# Fitting a nanobody to a tetratricopeptide repeat protein

A protein surface that mixes oily and charged side chains poses a chemical problem. A binder can shelter the hydrophobic groups from water, but any charge it covers along the way needs a new partner. The site studied here is such a surface, a mostly helical face of a tetratricopeptide repeat protein from an uncultured Methanobrevibacter species. The binder is a 113-residue nanobody.

None of these nanobodies has been made or assayed, and all structures and binding effects are computed predictions.

Target sequence: MTTDNHLNSFAELDCETTENHSKTAEELLNVENLDFDNTRYLAEILFKLKRYDESIKQLKRALSLSHDDELLTLIGITYFKMGEYETAISIDSRNLNFYLEYISAYDRRGS

Starting nanobody: DVQLQASGGGSVQAGGSLRLSCVASQNIFRKYILGWYRQVPGSQRERVALIYSFFDAYAGSVEGRFTISRDNAKNSIYLQMNNLKPEDSAVYYCRASNGRDYWGQGTQVTVSS

Here is the predicted structure of the unmutated complex.
Amino acid sequence: MTTDNHLNSFAELDCETTENHSKTAEELLNVENLDFDNTRYLAEILFKLKRYDESIKQLKRALSLSHDDELLTLIGITYFKMGEYETAISIDSRNLNFYLEYISAYDRRGS
Amino acid sequence: DVQLQASGGGSVQAGGSLRLSCVASQNIFRKYILGWYRQVPGSQRERVALIYSFFDAYAGSVEGRFTISRDNAKNSIYLQMNNLKPEDSAVYYCRASNGRDYWGQGTQVTVSS
């Protein structure tokens, strides 16, 4: 447990986590020739900050450093979070049935 | 082939909590989109929660109450279910997917008023 009450601890942790992620993103964005692991970590940080366009840029850069189908899945998921469904399917066709299932359920319920 | 074993179901009163576990026969986290689904008799299975790497998603009806997580060392995913309601009663299944689907056995969750 943190040192604060439940509500304050949760809110402060979220704010501190966001601030720390933003600081980390700024630091990593200024590094030239970031290696694969740190490029992927930067993409994660940007995703958590909901900076999806920037996250995709870093995921694509990581993919150019090392061919990894898991990065295609992450790019597809990130486009999906942005509502770019056709692009997600185009990038990550291996998971076509997943995207179609999700879209169908979402359209049917509105959720 | 991937084999999935789900457990942790049971009966609880409304407002209670349960934690479901799903253990995989091999390391699944890099290749598979993982999730929890549930089914009430006579209905199709519905998606409850998904996880892949740093991504997760929830059905609207469970958001804020349920949390999916994973433990790579144990080849496991979990579903922490808090503030359970009678409408959460269902058989819960775990799934691993990468173009092919692997399903665990169901585990029954029953929530009483």

Numbering runs sequentially along each chain and follows no antibody scheme. Residues belong to the nanobody unless identified as the target's. Each design is built from and compared with the template, meaning the best design so far, initially the starting nanobody.

## 1. I33G and N98R

I33 in CDR1 rests against target T73, N95 and F98, while N98 in CDR3 grazes target R94 and N95. Is a design with I33G and N98R predicted to outperform the template?

Result: No, it underperforms, and its placement on the target is uncertain. Glycine removes a hydrophobic side chain, and arginine may repel target R94. Either could be responsible.

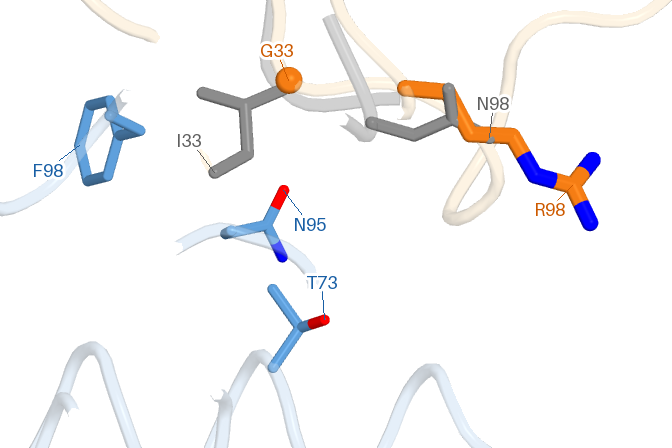
I33G and N98R overlaid on the template's pose near target T73, N95 and F98, with old side chains gray, new ones orange and target residues blue. Only one of the repeated predictions is pictured each time, with dashes for its possible hydrogen bonds; a bond that most other predictions lack is treated as absent in the text.

## 2. F54M

F54 in CDR2 lies against target E44, F47 and L74. Does F54M tighten or loosen the modelled complex?

Result: It loosens it greatly, leaving no reliable binding arrangement. Methionine is hydrophobic too, but its flexible chain probably cannot replace a flat, rigid ring.

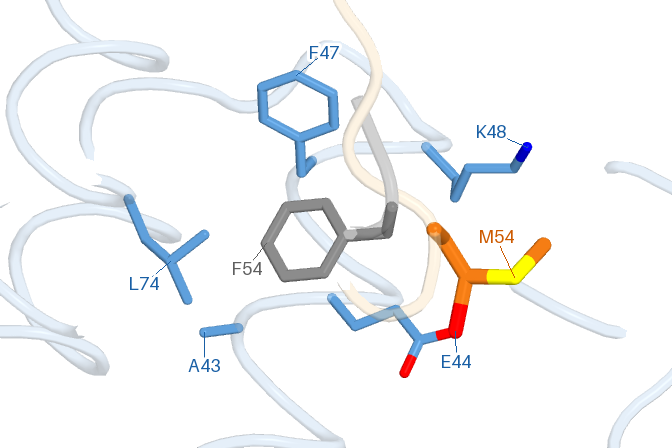
F54M with target E44, F47 and L74.

## 3. F55V

The neighboring F55 touches target F47, I77 and K81. Does F55V leave the target more firmly bound in the prediction?

Result: No, less firmly, and the docking becomes doubtful. Valine is probably too short to cover the surface that the ring spans.

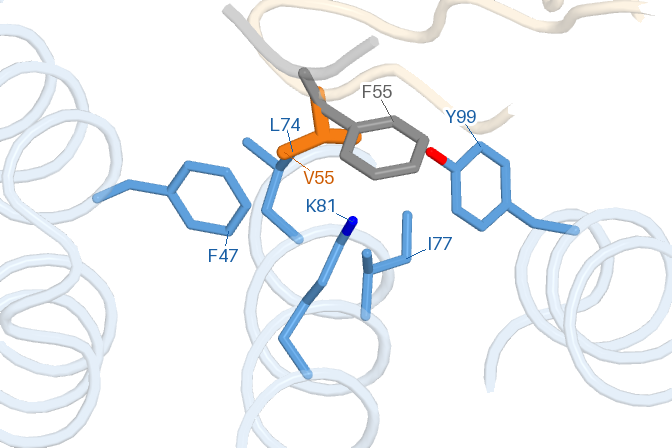
F55V with target F47, I77 and K81.

## 4. R30F and S97I

R30 in CDR1 forms salt bridges with target D68 and E70, and S97 in CDR3 brushes target N95. Do R30F and S97I improve or worsen predicted binding?

Result: They worsen it severely, and the model cannot place the nanobody with assurance. Phenylalanine cannot pair with carboxylates, a plausible cause, though S97I may contribute.

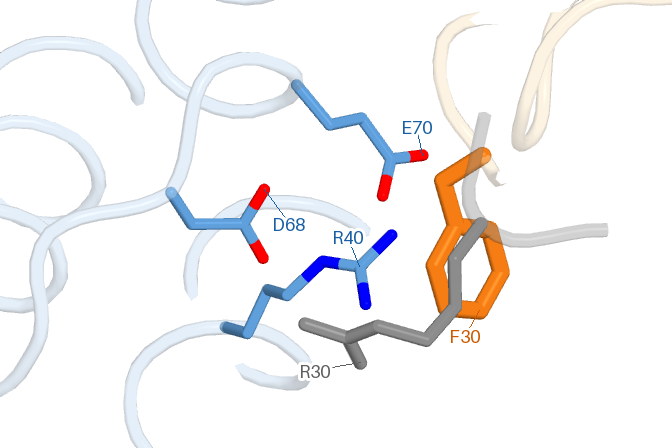
R30F with target R40, D68 and E70.

## 5. R30F and F54I

R30 pairs with target D68 and E70, and F54 meets target E44, F47 and L74. After R30F and F54I, does predicted binding go down?

Result: Yes, steeply, with no dependable geometry. The design gives up a positive charge and an aromatic ring together, so their costs cannot be separated.

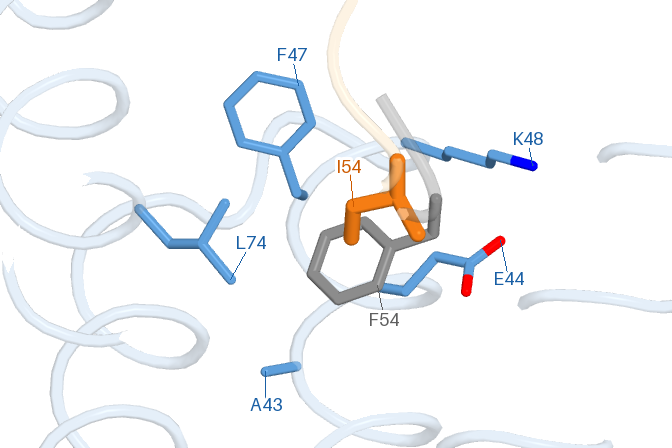
F54I with target E44, F47 and L74.

## 6. F54A and R95K

F54 covers target E44, F47 and L74, while R95 in CDR3 makes a salt bridge with target E101. Going by the predictions, would you regret ordering F54A with R95K?

Result: Probably, as modelled binding is much worse and the orientation is unresolved. Alanine presumably leaves a gap where the ring sat. Lysine keeps the charge but has less reach than arginine, and its own effect is unknown.

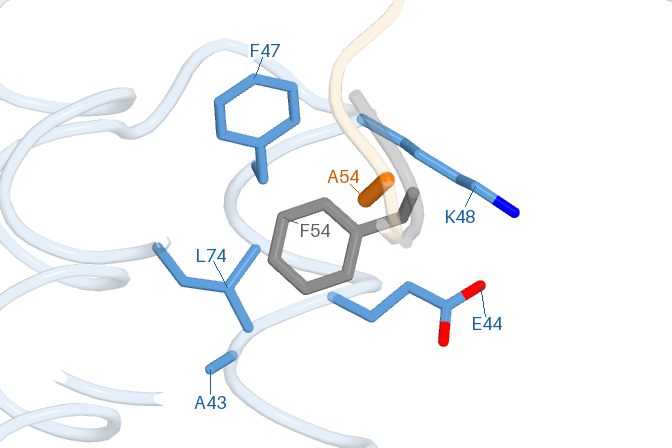
F54A overlaid on the template's pose near target E44, F47 and L74.

## 7. R30N

R30 bridges the target's acidic D68 and E70. Is R30N expected to outperform the template?

Result: No, it falls far behind and lacks a trustworthy fit. This single substitution suggests that polarity is not enough here, since asparagine has neither the charge nor the length of arginine.

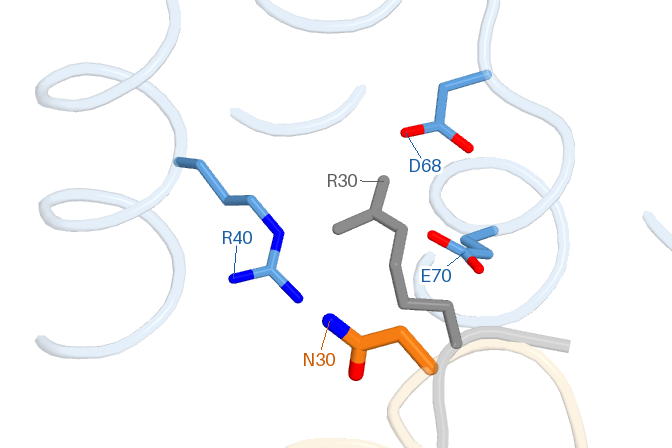
R30N overlaid on the template's pose near target R40, D68 and E70.

## 8. R30F and F54L

The template sets R30 against target D68 and E70, and F54 against target E44, F47 and L74. Do R30F and F54L tighten or loosen the computed complex?

Result: They loosen it markedly, and its structure is uncertain. Leucine preserves hydrophobicity without the ring, but the simultaneous loss of R30 prevents a verdict on leucine itself.

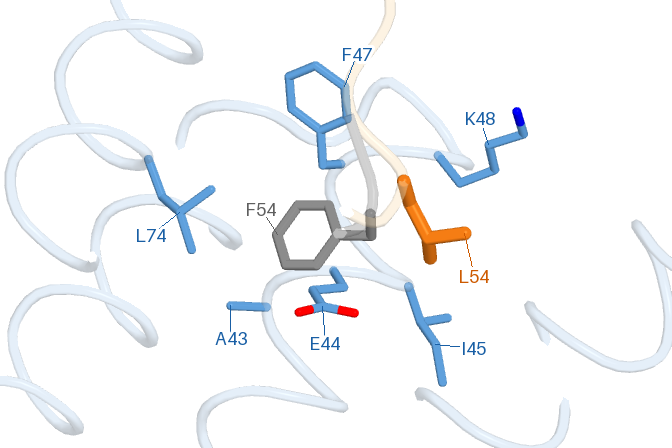
F54L with target E44, F47 and L74.

## 9. Y52F

Y52 in CDR2 nestles among target E70, T73, L74 and I77. With Y52F, is the target predicted to be held more firmly?

Result: Yes, more firmly, and this design becomes the template. F52 touches the same four residues, so the contacts alone do not explain the gain. The tyrosine hydroxyl may be costly to bury in this partly hydrophobic spot.

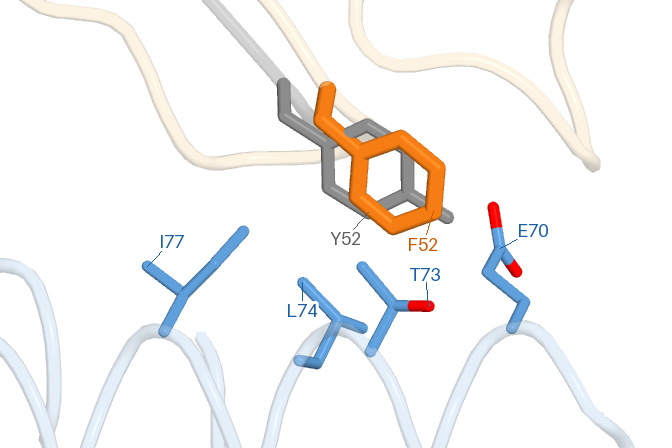
Y52F with target E70, T73, L74 and I77.

## 10. F55Y and S97E

F55 leans on target F47, I77 and K81, while S97 only skims target N95. Do F55Y and S97E improve or worsen modelled binding?

Result: They improve it, and both join F52 in the template. Y55 keeps target F47 and I77 but loses target K81. E97 now lies against target F98, although it also approaches the like charge of target E101. The added contact may outweigh that repulsion, but neither substitution can be credited alone.

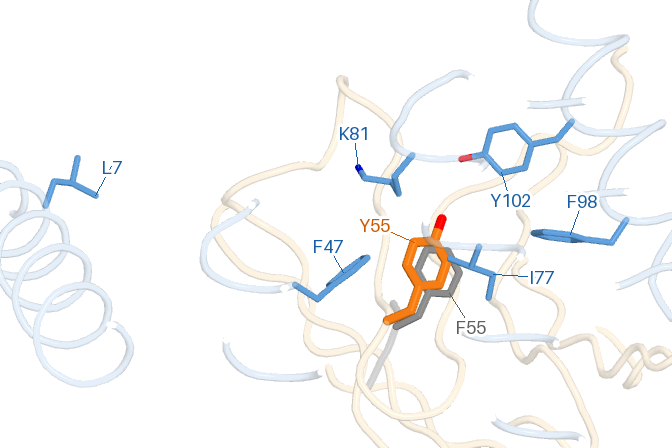
F55Y with target F47, I77 and K81.

## 11. F52Y

F52 contacts target E70, T73, L74 and I77. Does predicted binding drop when F52Y restores the hydroxyl?

Result: Yes, sharply. Y52 keeps those neighbors, but the nanobody shifts and E97 loses its contact with target F98. Together with design 9, this suggests that the hydroxyl is poorly accommodated.

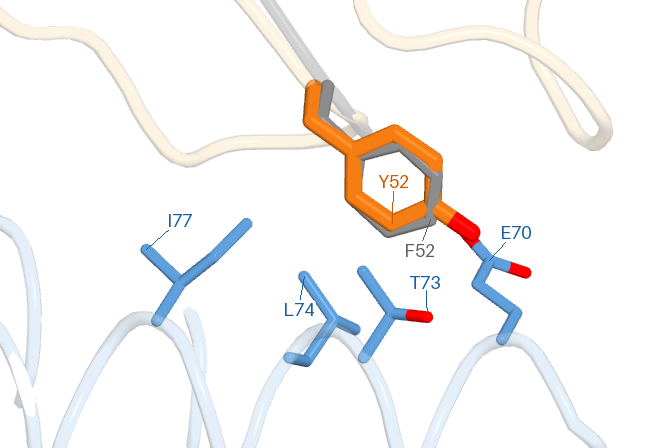
F52Y with target E70, T73, L74 and I77.

## 12. F54D

F54 sits against target E44, F47 and L74. Would the predictions give you cause to regret ordering F54D?

Result: Probably, since computed binding is far weaker and no convincing arrangement emerges. Aspartate removes the ring and would put a negative charge near target E44 and two hydrophobic side chains, a likely mismatch with all three.

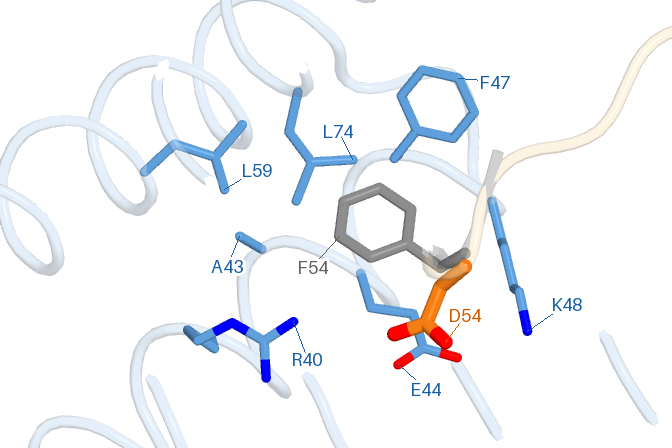
F54D overlaid on the template's pose near target E44, F47 and L74.

## 13. Y55R and R95I

Y55 rests on target F47 and I77, and R95 pairs with target E101. Is Y55R with R95I predicted to outperform the template?

Result: No, it underperforms badly, with an ill-defined binding position. Arginine brings charge to a hydrophobic patch near target K81, while isoleucine cannot form the salt bridge. Both may hurt.

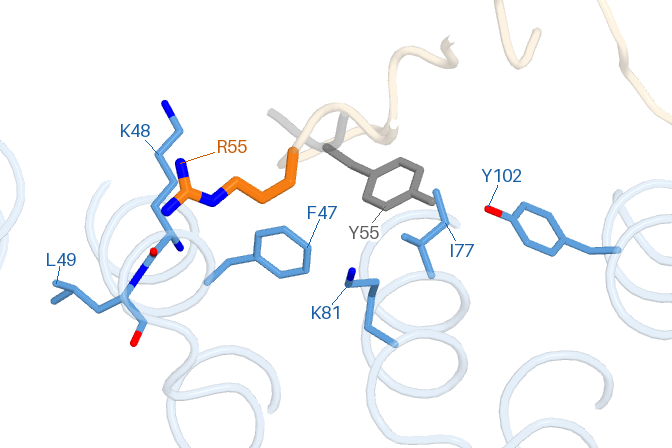
Y55R overlaid on the template's pose near target F47, I77 and K81.

## 14. I33G and N98R

In the current template, I33 touches target N95 and F98, and N98 lies against target R94. Do I33G and N98R tighten or loosen this modelled complex?

Result: They loosen it considerably, and the nanobody moves. The G33 backbone hydrogen-bonds to target Y99, and R98 makes only glancing contact with target N95. F52 trades target I77 for target Y99, and Y55 gains target I103. E97 leaves the vicinity of target E101, but R95 also loses its salt bridge there. The new contacts apparently cannot make up for those lost.

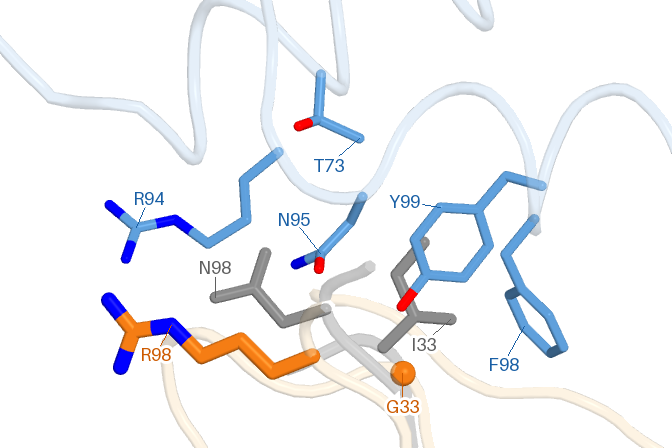
I33G and N98R with target R94, N95, F98 and Y99.

## 15. A57D

A57 in CDR2 makes only faint contact with target Y102. Does A57D leave the target more firmly bound in the model?

Result: Yes, more firmly, and D57 enters the template alongside F52, Y55 and E97. The nanobody shifts, and D57 hydrogen-bonds to target Y102. A carboxylate is a good acceptor for a tyrosine hydroxyl, which may explain the gain.

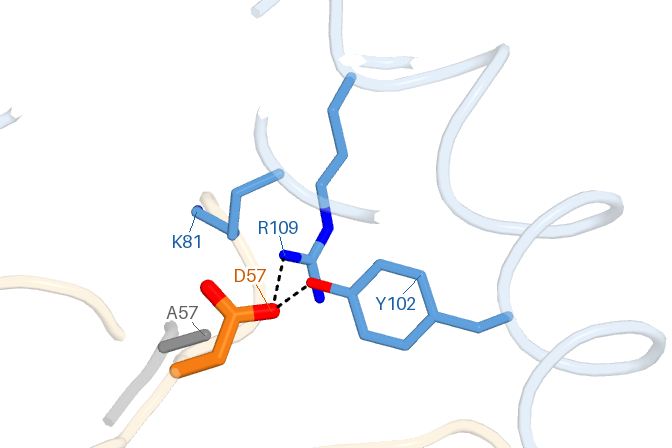
A57D with target K81, Y102 and R109.

## 16. Y55M

Y55 covers target F47 and I77. Does Y55M improve or worsen expected binding?

Result: It worsens it. M55 keeps both contacts and adds target L74. D57 gains a salt bridge with target K81 but loses its hydrogen bond to target Y102, from which L50 also parts. A ring at position 55 may help hold the surrounding contacts in place.

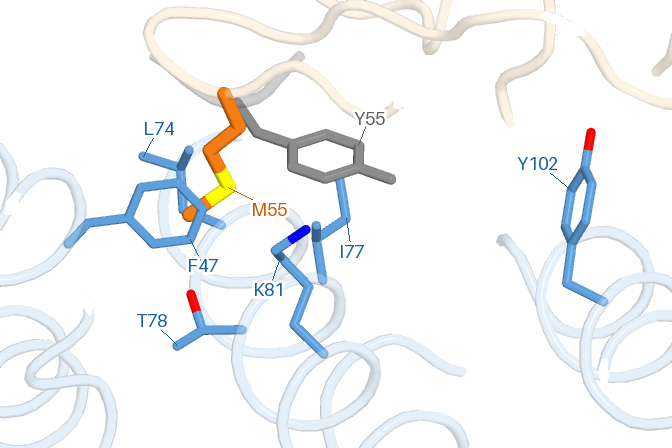
Y55M with target F47, L74, I77, K81 and Y102.

## 17. F52Y and Y55D

F52 meets target E70, T73, L74 and I77, and Y55 meets target F47 and I77. After F52Y and Y55D, does predicted binding fall?

Result: Yes, by a wide margin. Y52 now touches target F47 and I77, and D55 only target F47. I33 gains target I77 and F54 gains target A43, but S53 loses target L74 and R30 approaches the like charge of target R40. F52Y is already costly alone in design 11, so the share due to aspartate is unclear.

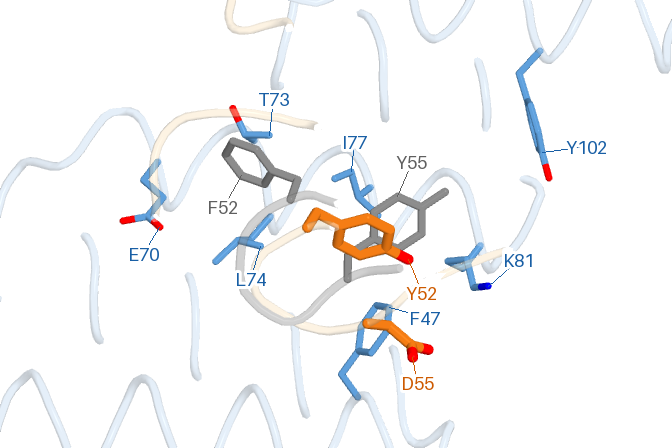
F52Y and Y55D with target F47, E70, T73, L74 and I77.

## 18. Y55W

Y55 lies across target F47 and I77. On predicted binding, would you regret ordering Y55W?

Result: Not really, as modelled binding is about the same, and the template keeps Y55. W55 retains both contacts and also reaches target F98. The position seems to accept a larger ring without rewarding it.

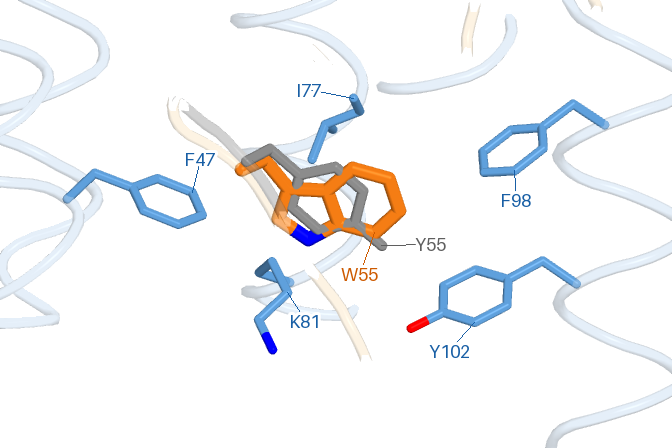
Y55W with target F47, I77 and F98.

## 19. S53R

S53 in CDR2 hydrogen-bonds to target R40 and E70 and nestles against target E70 and L74. Is S53R predicted to outperform the template?

Result: No, it does far worse. R53 forms a salt bridge with target E70 and still touches target L74, but it sits near the positive target R40. Y55 gains target K81 and N98 hydrogen-bonds to target R94, while L50 loses target Y102. Repulsion and bulk probably outweigh the new bonds.

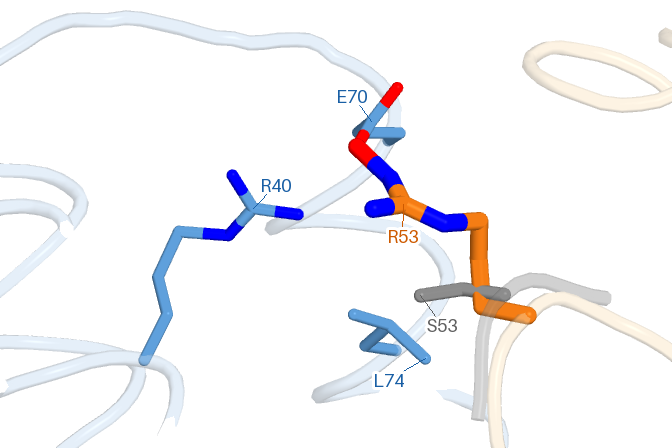
S53R with target R40, E70 and L74.

## What this target wants from a binder

The best design overall is design 15, carrying Y52F, F55Y, A57D and S97E. It is predicted to bind far better than the starting nanobody, with a confidently modelled interface.

Final nanobody: DVQLQASGGGSVQAGGSLRLSCVASQNIFRKYILGWYRQVPGSQRERVALIFSFYDDYAGSVEGRFTISRDNAKNSIYLQMNNLKPEDSAVYYCRAENGRDYWGQGTQVTVSS

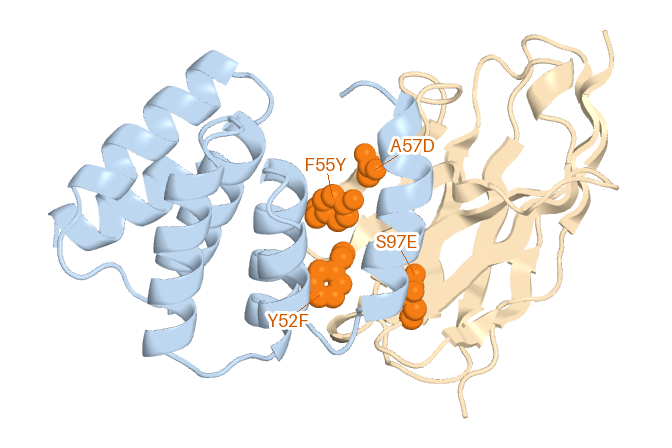
The whole final complex, with the target pale blue, the nanobody pale orange and the side chains that differ from the start as orange spheres.

The predictions favor a cluster of CDR2 rings over the target's F47, L74 and I77. Phenylalanine beats tyrosine at position 52, and every design replacing F54 fares much worse. Position 55 suits an aromatic side chain, with tyrosine and tryptophan performing alike. I33, L50 and framework R47 extend the contact surface across target F98 and Y102, though none is varied alone.

Around this cluster, the models favor matched polar partners: R30 for target D68 and E70, a small hydrogen-bonding S53 between target R40 and E70, and D57 for target Y102. R95 pairs with target E101 and E97 contacts target F98, but the evidence for each comes only from paired substitutions.

The predictions argue against removing the rings, adding a hydroxyl at position 52 or giving up the charge at position 30. They also disfavor aspartate at position 54 and arginine at position 53, where each would meet a like charge on the target.